# Editing a minibinder against an ABM domain-containing protein

The target is an ABM domain-containing protein from unclassified candidate division NC10.

Target sequence: MTEPLTVIARARAKPGKESALEAALQALLLPTHQEPGCLFYALHRCNDIPGQFVTYERWASREALDAHLASVHVQALLSKLDALLAEPPEIVTYSVVSGGLPEKMRIG

Starting minibinder: EHYLTLWELVRAFSEEVRKRFGDDEFFEKNPERLQRIFIKIAKEWRKNGGKMTEEEFIKALDELLQ

Predicted starting complex, target first:
């Protein structure tokens, strides 16, 4: 049985490109939510670092994440990012560590 | 030697496919095939603990695209 995968992807805009980066990332939301392996996908704007964003994500499996990364909508985003990002984005996967109340460890 | 991060793997995949097949329309016309190819490479990348160089990635991609 595959365990759901948590992903945190971080992106930081070039100075002056903050709104453009936000719009580009926002455009991924609906196509990503339509993927059968997407359990949760939400774009967040950092309150402390101007132009920094994260997506907090849950995927049904590593294969679901891989399908997302090779999807048309993600691949289309890649062509825009070099002009928008101050640095390469970070994509890191995580596993939930158990031991709390299940209802407080779920998103959504 | 430089080992590819997950992001670098995704970018290398995108760049190589565009180089070999031309414009962005290829991703739109062959989305399921390209997803299956990337899934296989990403599985190999994980089996090696993320210790895949760009040269090794290109070799693996060549075999899958033949």
């Amino acid at each position: 049985m595959t365990e759901p995968l948590t992903v945190i992807a971080r992106a930081r805009a070039k100075p002056g490109k903050e709104s453009a980066l936000e719009a580009a990332l926002q455009a991924l939301l609906l196509p990503t939510h339509q993927e059968p392996g997407c359990l949760f996908y939400a774009l967040h704007r950092c309150n402390d670092i101007p132009g920094q964003f994260v997506t907090y994500e849950r995927w049904a499996s590593r294969e679901a994440l891989d399908a997302h990364l090779a999807s048309v909508h993600v691949q289309a985003l890649l062509s825009k990012l070099d002009a928008l990002l101050a640095e390469p984005p970070e994509i890191v996967t995580y596993s939930v560590v158990s031991g709390g109340l299940p209802e407080k460890m779920r998103i959504g | 030697e430089h080992y590819l991060t997950l992001w670098e793997l995704v970018r290398a995949f995108s760049e190589e496919v565009r180089k070999r097949f031309g414009d962005d329309e290829f991703f739109e016309k062959n989305p399921e095939r390209l997803q299956r190819i990337f899934i296989k490479i990403a599985k190999e990348w994980r089996k090696n603990g993320g210790k895949m160089t760009e040269e090794e990635f290109i070799k693996a991609l060549d075999e899958l695209l033949q």

Every structure and binding outcome described here was computed rather than measured.

## Trial 1

We began with V10P in the binder's first helix and Q35V and R46Y in its second. The predicted effect was strongly negative, and no reliable binding arrangement emerged. Originally, V10 rested against target L69, Q35 hydrogen-bonded to the backbone of target A67, and R46 formed a salt bridge with target D66. Proline may have disrupted the helix, while the other edits removed polar groups.

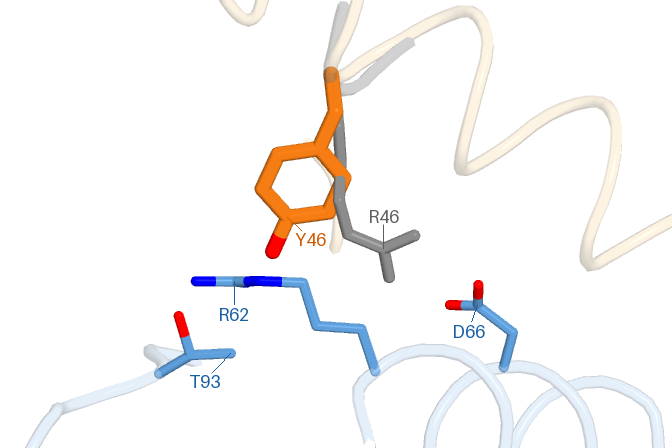
R46Y, laid onto the earlier design's pose near target R62, D66 and T93, with the old side chain gray, the new one orange and target residues blue. Only one of the repeated predictions is pictured each time, with dashes for its possible hydrogen bonds; the text follows the consensus of the predictions, so the two can differ.

## Trial 2

With F38H and R46Q, both in the second helix, predicted affinity fell steeply. F38 had covered target D66, L69 and A70, whereas the smaller, more polar histidine reached only A70. Uncharged Q46 stayed against target R62 but gave up the D66 salt bridge, and binder I39 lost target E63. Either edit could have loosened this helix's hold.

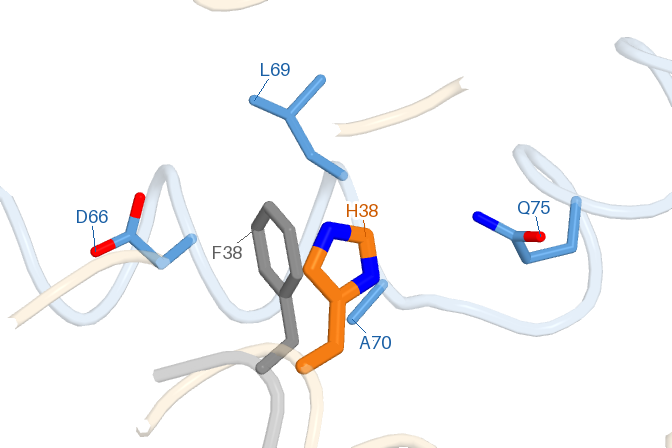
F38H beside target D66, L69, A70 and Q75.

## Trial 3

Next came F27H, in the loop between those helices, and Q35L. The modelled interface deteriorated badly. Residue 27 shifted from target Q75 to V72, and leucine, unable to hydrogen-bond through its side chain, kept only a touch on target A67. Binder R18 also lost its hydrogen bond to the target's Q75 backbone, so the loop may have helped position it.

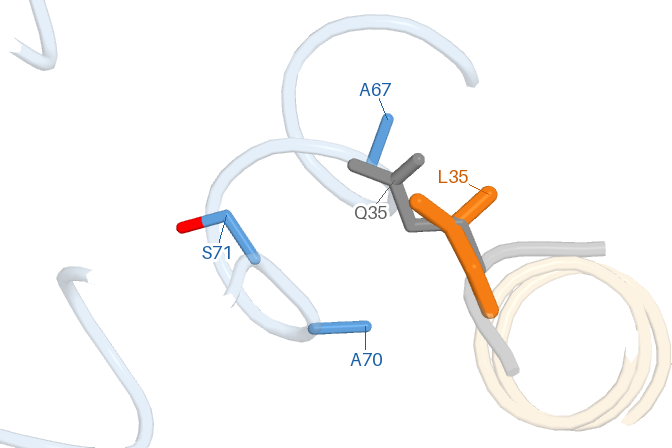
Q35L beside target A67, A70 and S71.

## Trial 4

The combination of L6M in the first helix, F27Q and F38W was predicted to be very harmful. M6 kept target L69 but lost I91, and Q27 moved to target V72, leaving Q75 to binder F26. W38 gained a hydrogen bond to the target's D66 backbone, yet binder R18 and I39 lost their contacts with target Q75 and E63. One new bond apparently could not offset the wider rearrangement.

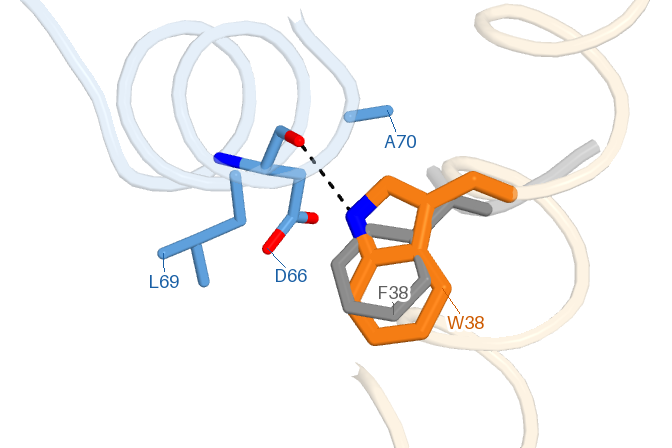
F38W beside target D66, L69 and A70.

## Trial 5

W7V in the first helix and A42N in the second gave what was expected to be a much weaker binder. The large tryptophan had spanned target L78, L81, P89 and I91, while valine reached just the last two. N42 added a hydrogen bond to target D66. Lost hydrophobic coverage was a plausible cause, though asparagine may also have suited its helix poorly.

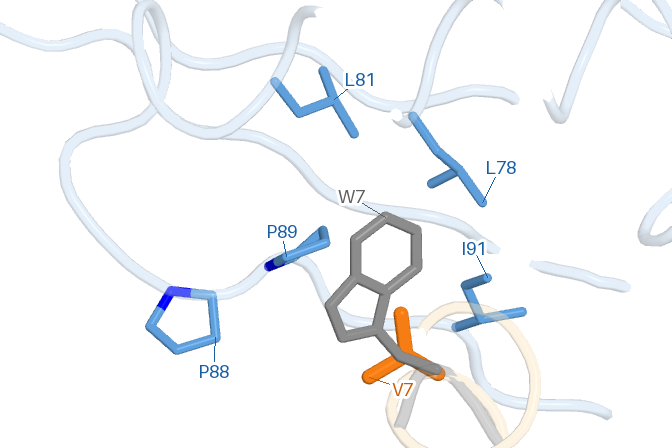
W7V beside target L78, L81, P88, P89 and I91.

## Trial 6

R11K in the first helix, paired with Q35K, was predicted to be harmless. K11 preserved the salt bridge to target D82, suggesting that either positive side chain could serve. K35 lay against target A67 and S71, without glutamine's backbone hydrogen bond, so that bond seemed dispensable. The parent sequence remained the starting design.

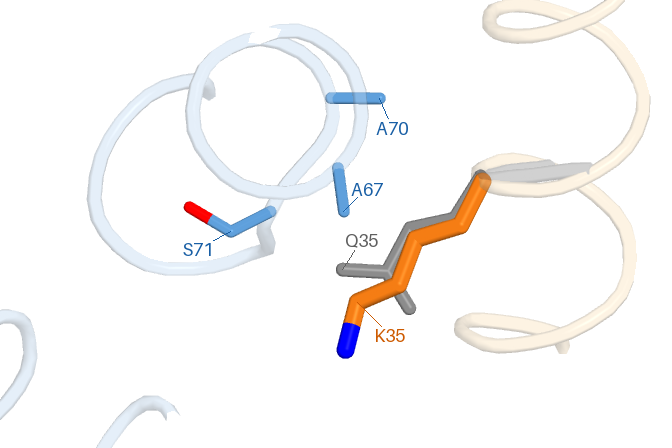
Q35K beside target A67, A70 and S71.

## Trial 7

W7Y and F13W in the first helix, together with Q35K, left predicted affinity about level. Tyrosine exchanged target L78 and L81 for P88 while keeping P89 and I91, and binder R11 settled against L78, perhaps compensating. Residue 13 only grazed target A70 and Q75 with either ring, and K35 met A70 and S71. These edits were not kept.

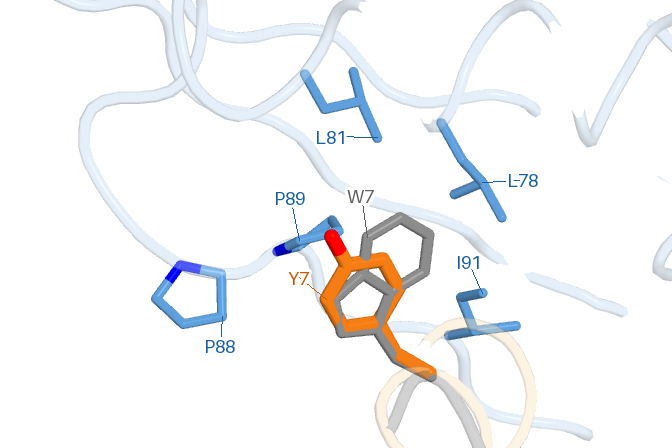
W7Y beside target L78, L81, P88, P89 and I91.

## Trial 8

After F38Y, A42E and K43L, all in the second helix, the modelled interface deteriorated sharply. Y38 retained phenylalanine's contacts, and L43 lost only a faint touch on target E63. E42 formed a salt bridge with target R62 but put negative charge beside target D66, whose bridge to binder R46 disappeared. Repulsion where a small alanine had fitted was a likely contributor.

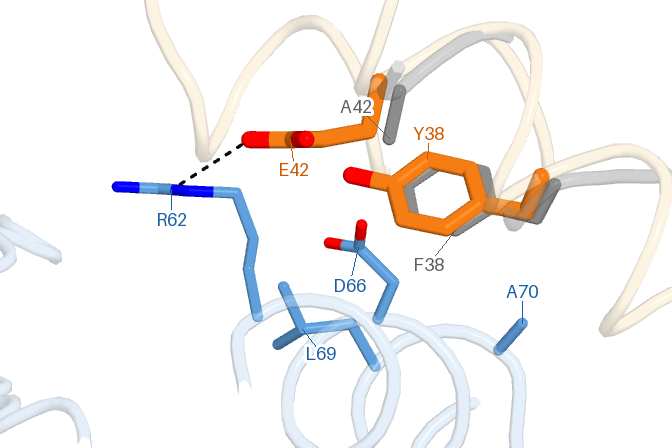
F38Y and A42E beside target R62, D66, L69 and A70.

## Trial 9

For L6F, F13Y and K43R, the predicted effect was neutral. R43 made a salt bridge with target E63, which lysine had merely brushed, and Y13 remained peripheral. Meanwhile, F6 lost target I91 and binder F38 lost target L69. Gains and losses may have cancelled, and the parent sequence stayed.

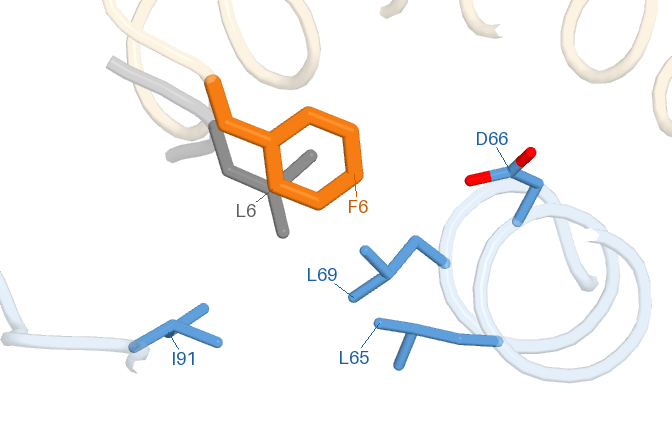
L6F beside target L65, D66, L69 and I91.

## Trial 10

L6V and V10W, a turn apart on the first helix, were predicted to be severely harmful. The model found no dependable placement for the binder. Both original residues had leaned on target L69, with L6 also reaching I91. Shortening one and greatly enlarging the other probably spoiled that close hydrophobic fit.

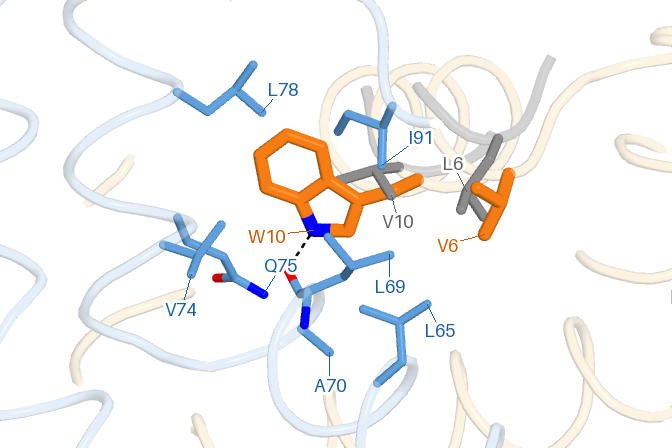
V10W and L6V beside target L65, L69, A70, V74, Q75, L78 and I91.

## Trial 11

With R18V in the first helix and L34T and F38L in the second, predicted affinity plunged. The docking became too uncertain to assign contacts. Valine could not supply R18's hydrogen bond to the target's Q75 backbone, and leucine lacked F38's broad ring, so either might have mattered. L34 had only skimmed target A70.

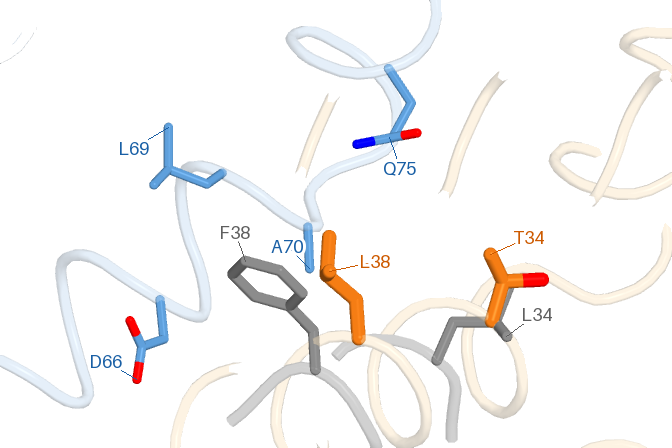
F38L and L34T beside target D66, L69, A70 and Q75.

## Trial 12

We then had W7Y, R20K in the first helix, and Q35K. The modelled interface improved, and this became the parent sequence. Y7 lay against target P88, P89 and I91, and K35 against A67 and S71. Binder R11 gained a hydrogen bond to the target's L78 backbone, while binder A42 lost target D66.

Trial 7 had shared two of these edits without a gain, so the difference lay in adding R20K or retaining F13. Residue 20 had no lasting target contact, which left the explanation open.

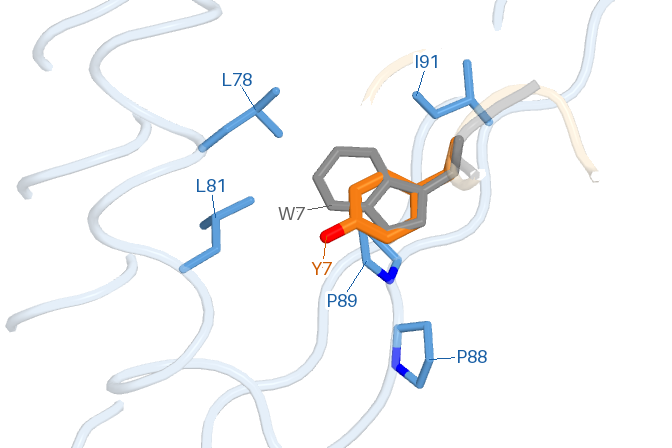
W7Y beside target L78, L81, P88, P89 and I91.

## Trial 13

Against this new parent sequence, the predicted effect of Y7F, V10I and F38H was negative. F7 regained target L78 and L81 in place of P88, and the larger I10 also reached L78. However, H38 lost target L69, and binder R11 lost its backbone hydrogen bond. The added hydrophobic contacts apparently did not make up for the other changes.

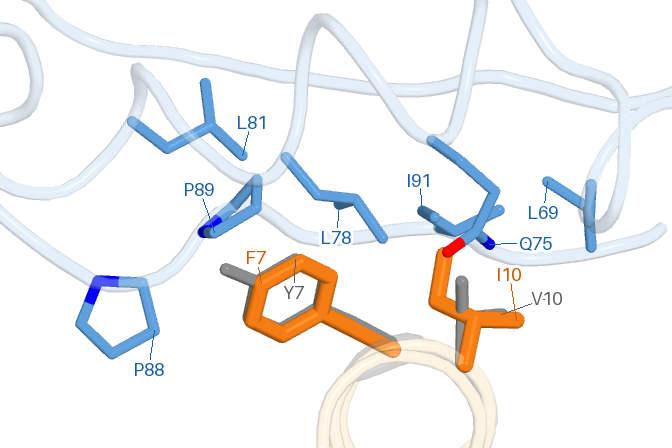
Y7F and V10I beside target L69, Q75, L78, L81, P88, P89 and I91.

## Trial 14

Predicted affinity held steady with R11K, D23G in the loop and I58V in the third helix. Residues 23 and 58 stayed clear of the target. K11 kept the salt bridge with target D82 but lacked the hydrogen bond to the L78 backbone, suggesting that the charge mattered more. Nothing was carried forward.

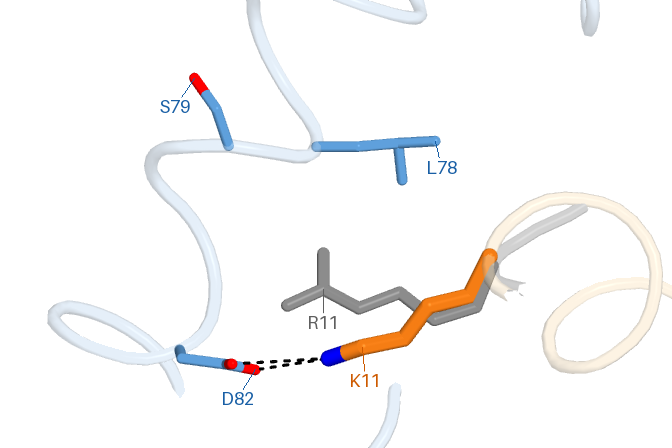
R11K beside target L78, S79 and D82.

## Trial 15

The variant with K35L and F38R was expected to be a far weaker binder, and its position on the target could not be established. K35 had touched target A67 and S71, and F38 had covered D66, L69 and A70. Although D66 was acidic, a flexible, charged arginine probably matched the neighbouring leucine and alanine poorly.

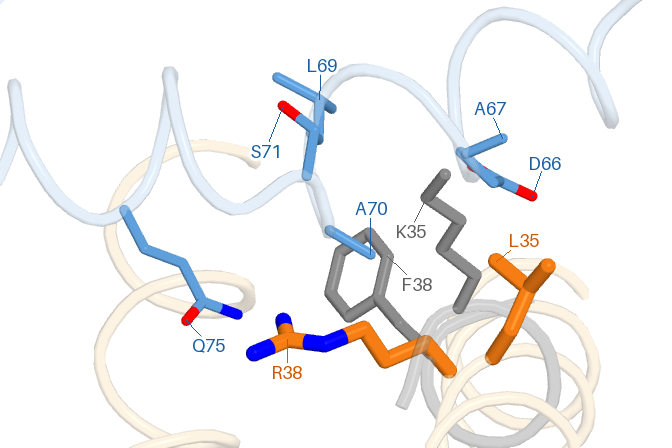
F38R and K35L beside target D66, A67, L69, A70, S71 and Q75.

## Trial 16

Y7R, with L34R and I39T in the second helix, had a strongly negative predicted effect. Again, no trustworthy complex emerged. Y7 had faced the target's nonpolar P88, P89 and I91, I39 had rested on E63 and D66, and L34 had hardly reached A70. Replacing all three with charged or polar residues may have disturbed both the interface and the binder's fold.

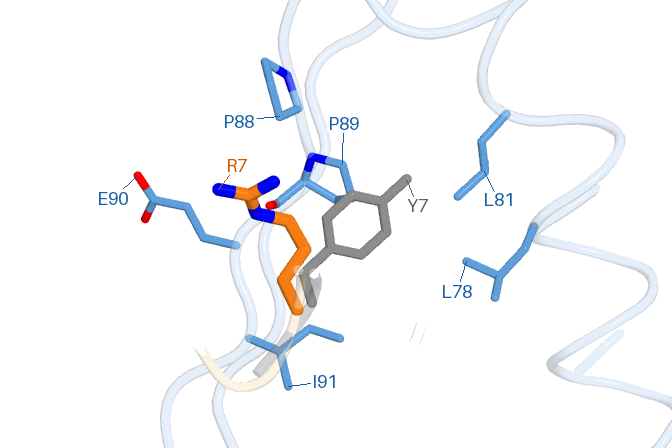
Y7R beside target L78, L81, P88, P89, E90 and I91.

## Trial 17

Under Y7F, the loop edit E28A and K35N, the modelled interface deteriorated greatly. As in trial 13, F7 reached target L78 and L81 while binder R11 lost its backbone hydrogen bond. The shorter N35 only brushed target A67, A70 and S71, and residue 28 remained marginal at target V72. Reduced reach at position 35 may have contributed.

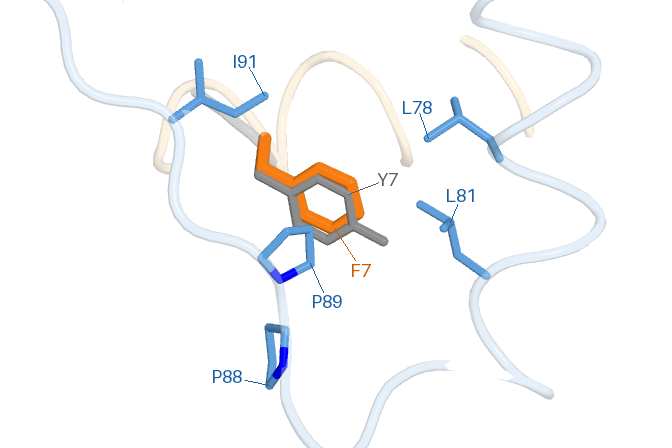
Y7F beside target L78, L81, P88, P89 and I91.

## Trial 18

F26V in the loop and F57A in the third helix were predicted to be helpful, and both entered the parent sequence. Neither position held a steady target contact before or after. Elsewhere, binder R11 nestled against target L78, and binder F13 and K35 both gained target A70. Removing two bulky rings may have let the helices settle differently, but the contacts gave no direct explanation.

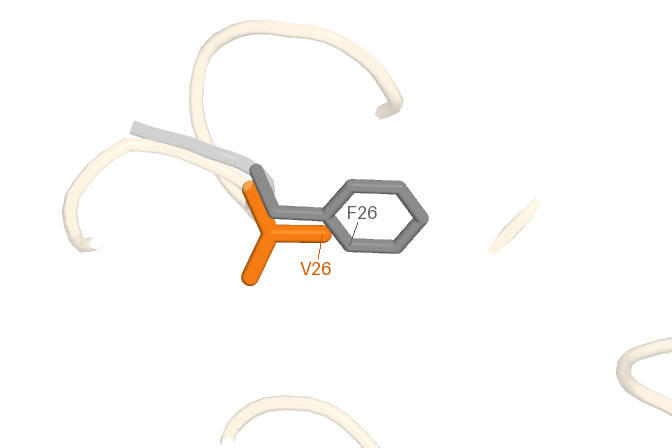
F26V, with no target residue close enough to be drawn.

## Trial 19

F21L in the first helix and E28K left the modelled interface about as good as before. Residue 21 stayed off the target, and residue 28 touched target V72 with either charge, consistent with a nonpolar contact along the side chain. Binder F13 gained target Q75 and binder F27 gained V72, while R11 lost its backbone hydrogen bond. The parent sequence was retained.

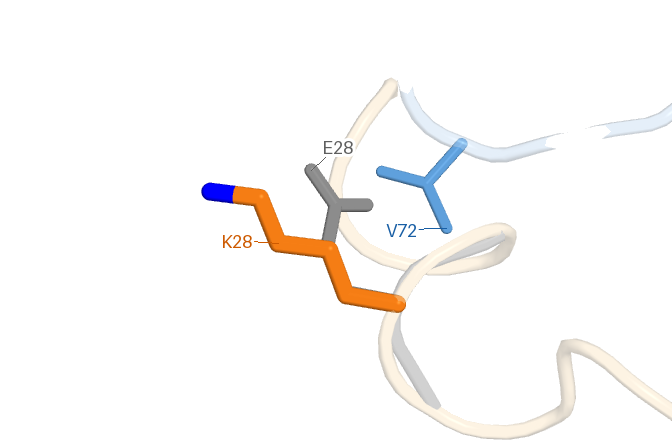
E28K beside target V72.

## What the predictions favor

The best design came from trial 18 and carried W7Y, R20K, F26V, Q35K and F57A. Its interface was modelled with confidence, and it was expected to be a stronger binder than the starting design.

Final sequence: EHYLTLYELVRAFSEEVRKKFGDDEVFEKNPERLKRIFIKIAKEWRKNGGKMTEEEAIKALDELLQ

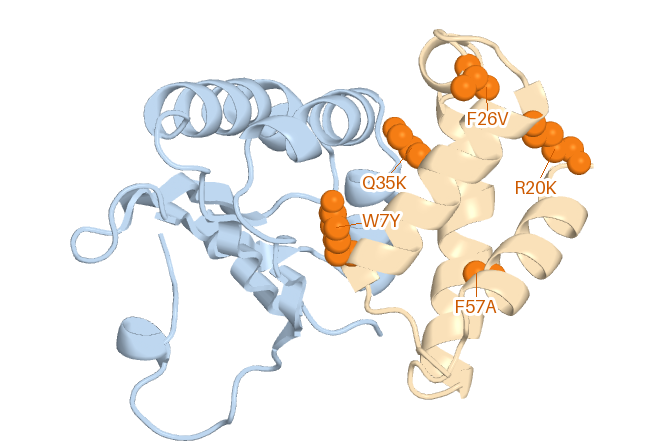
The whole final complex, with the target pale blue, the binder pale orange and side chains that differ from the start as orange spheres.

Because edits always came in groups, these preferences are inferences. The predictions favored a hydrophobic centre: binder L6 and a compact V10 against target L69, an aromatic tyrosine or tryptophan at binder position 7 over target P89 and I91, and binder F38 across target D66, L69 and A70. Every variant that replaced F38 lost predicted affinity.

Around that centre, they favored positive side chains at binder positions 11, 43 and 46, facing target D82, E63 and D66, with a small A42 and a nonpolar I39 beside D66. Target Q75 was held by hydrogen bonds from binder S14 and R18 and by the ring of binder F27. A long, polar lysine or glutamine suited binder position 35, near target A67.

The predictions argued against proline or great bulk at binder position 10, a small or charged residue at 7, and an acid at 42 beside target D66.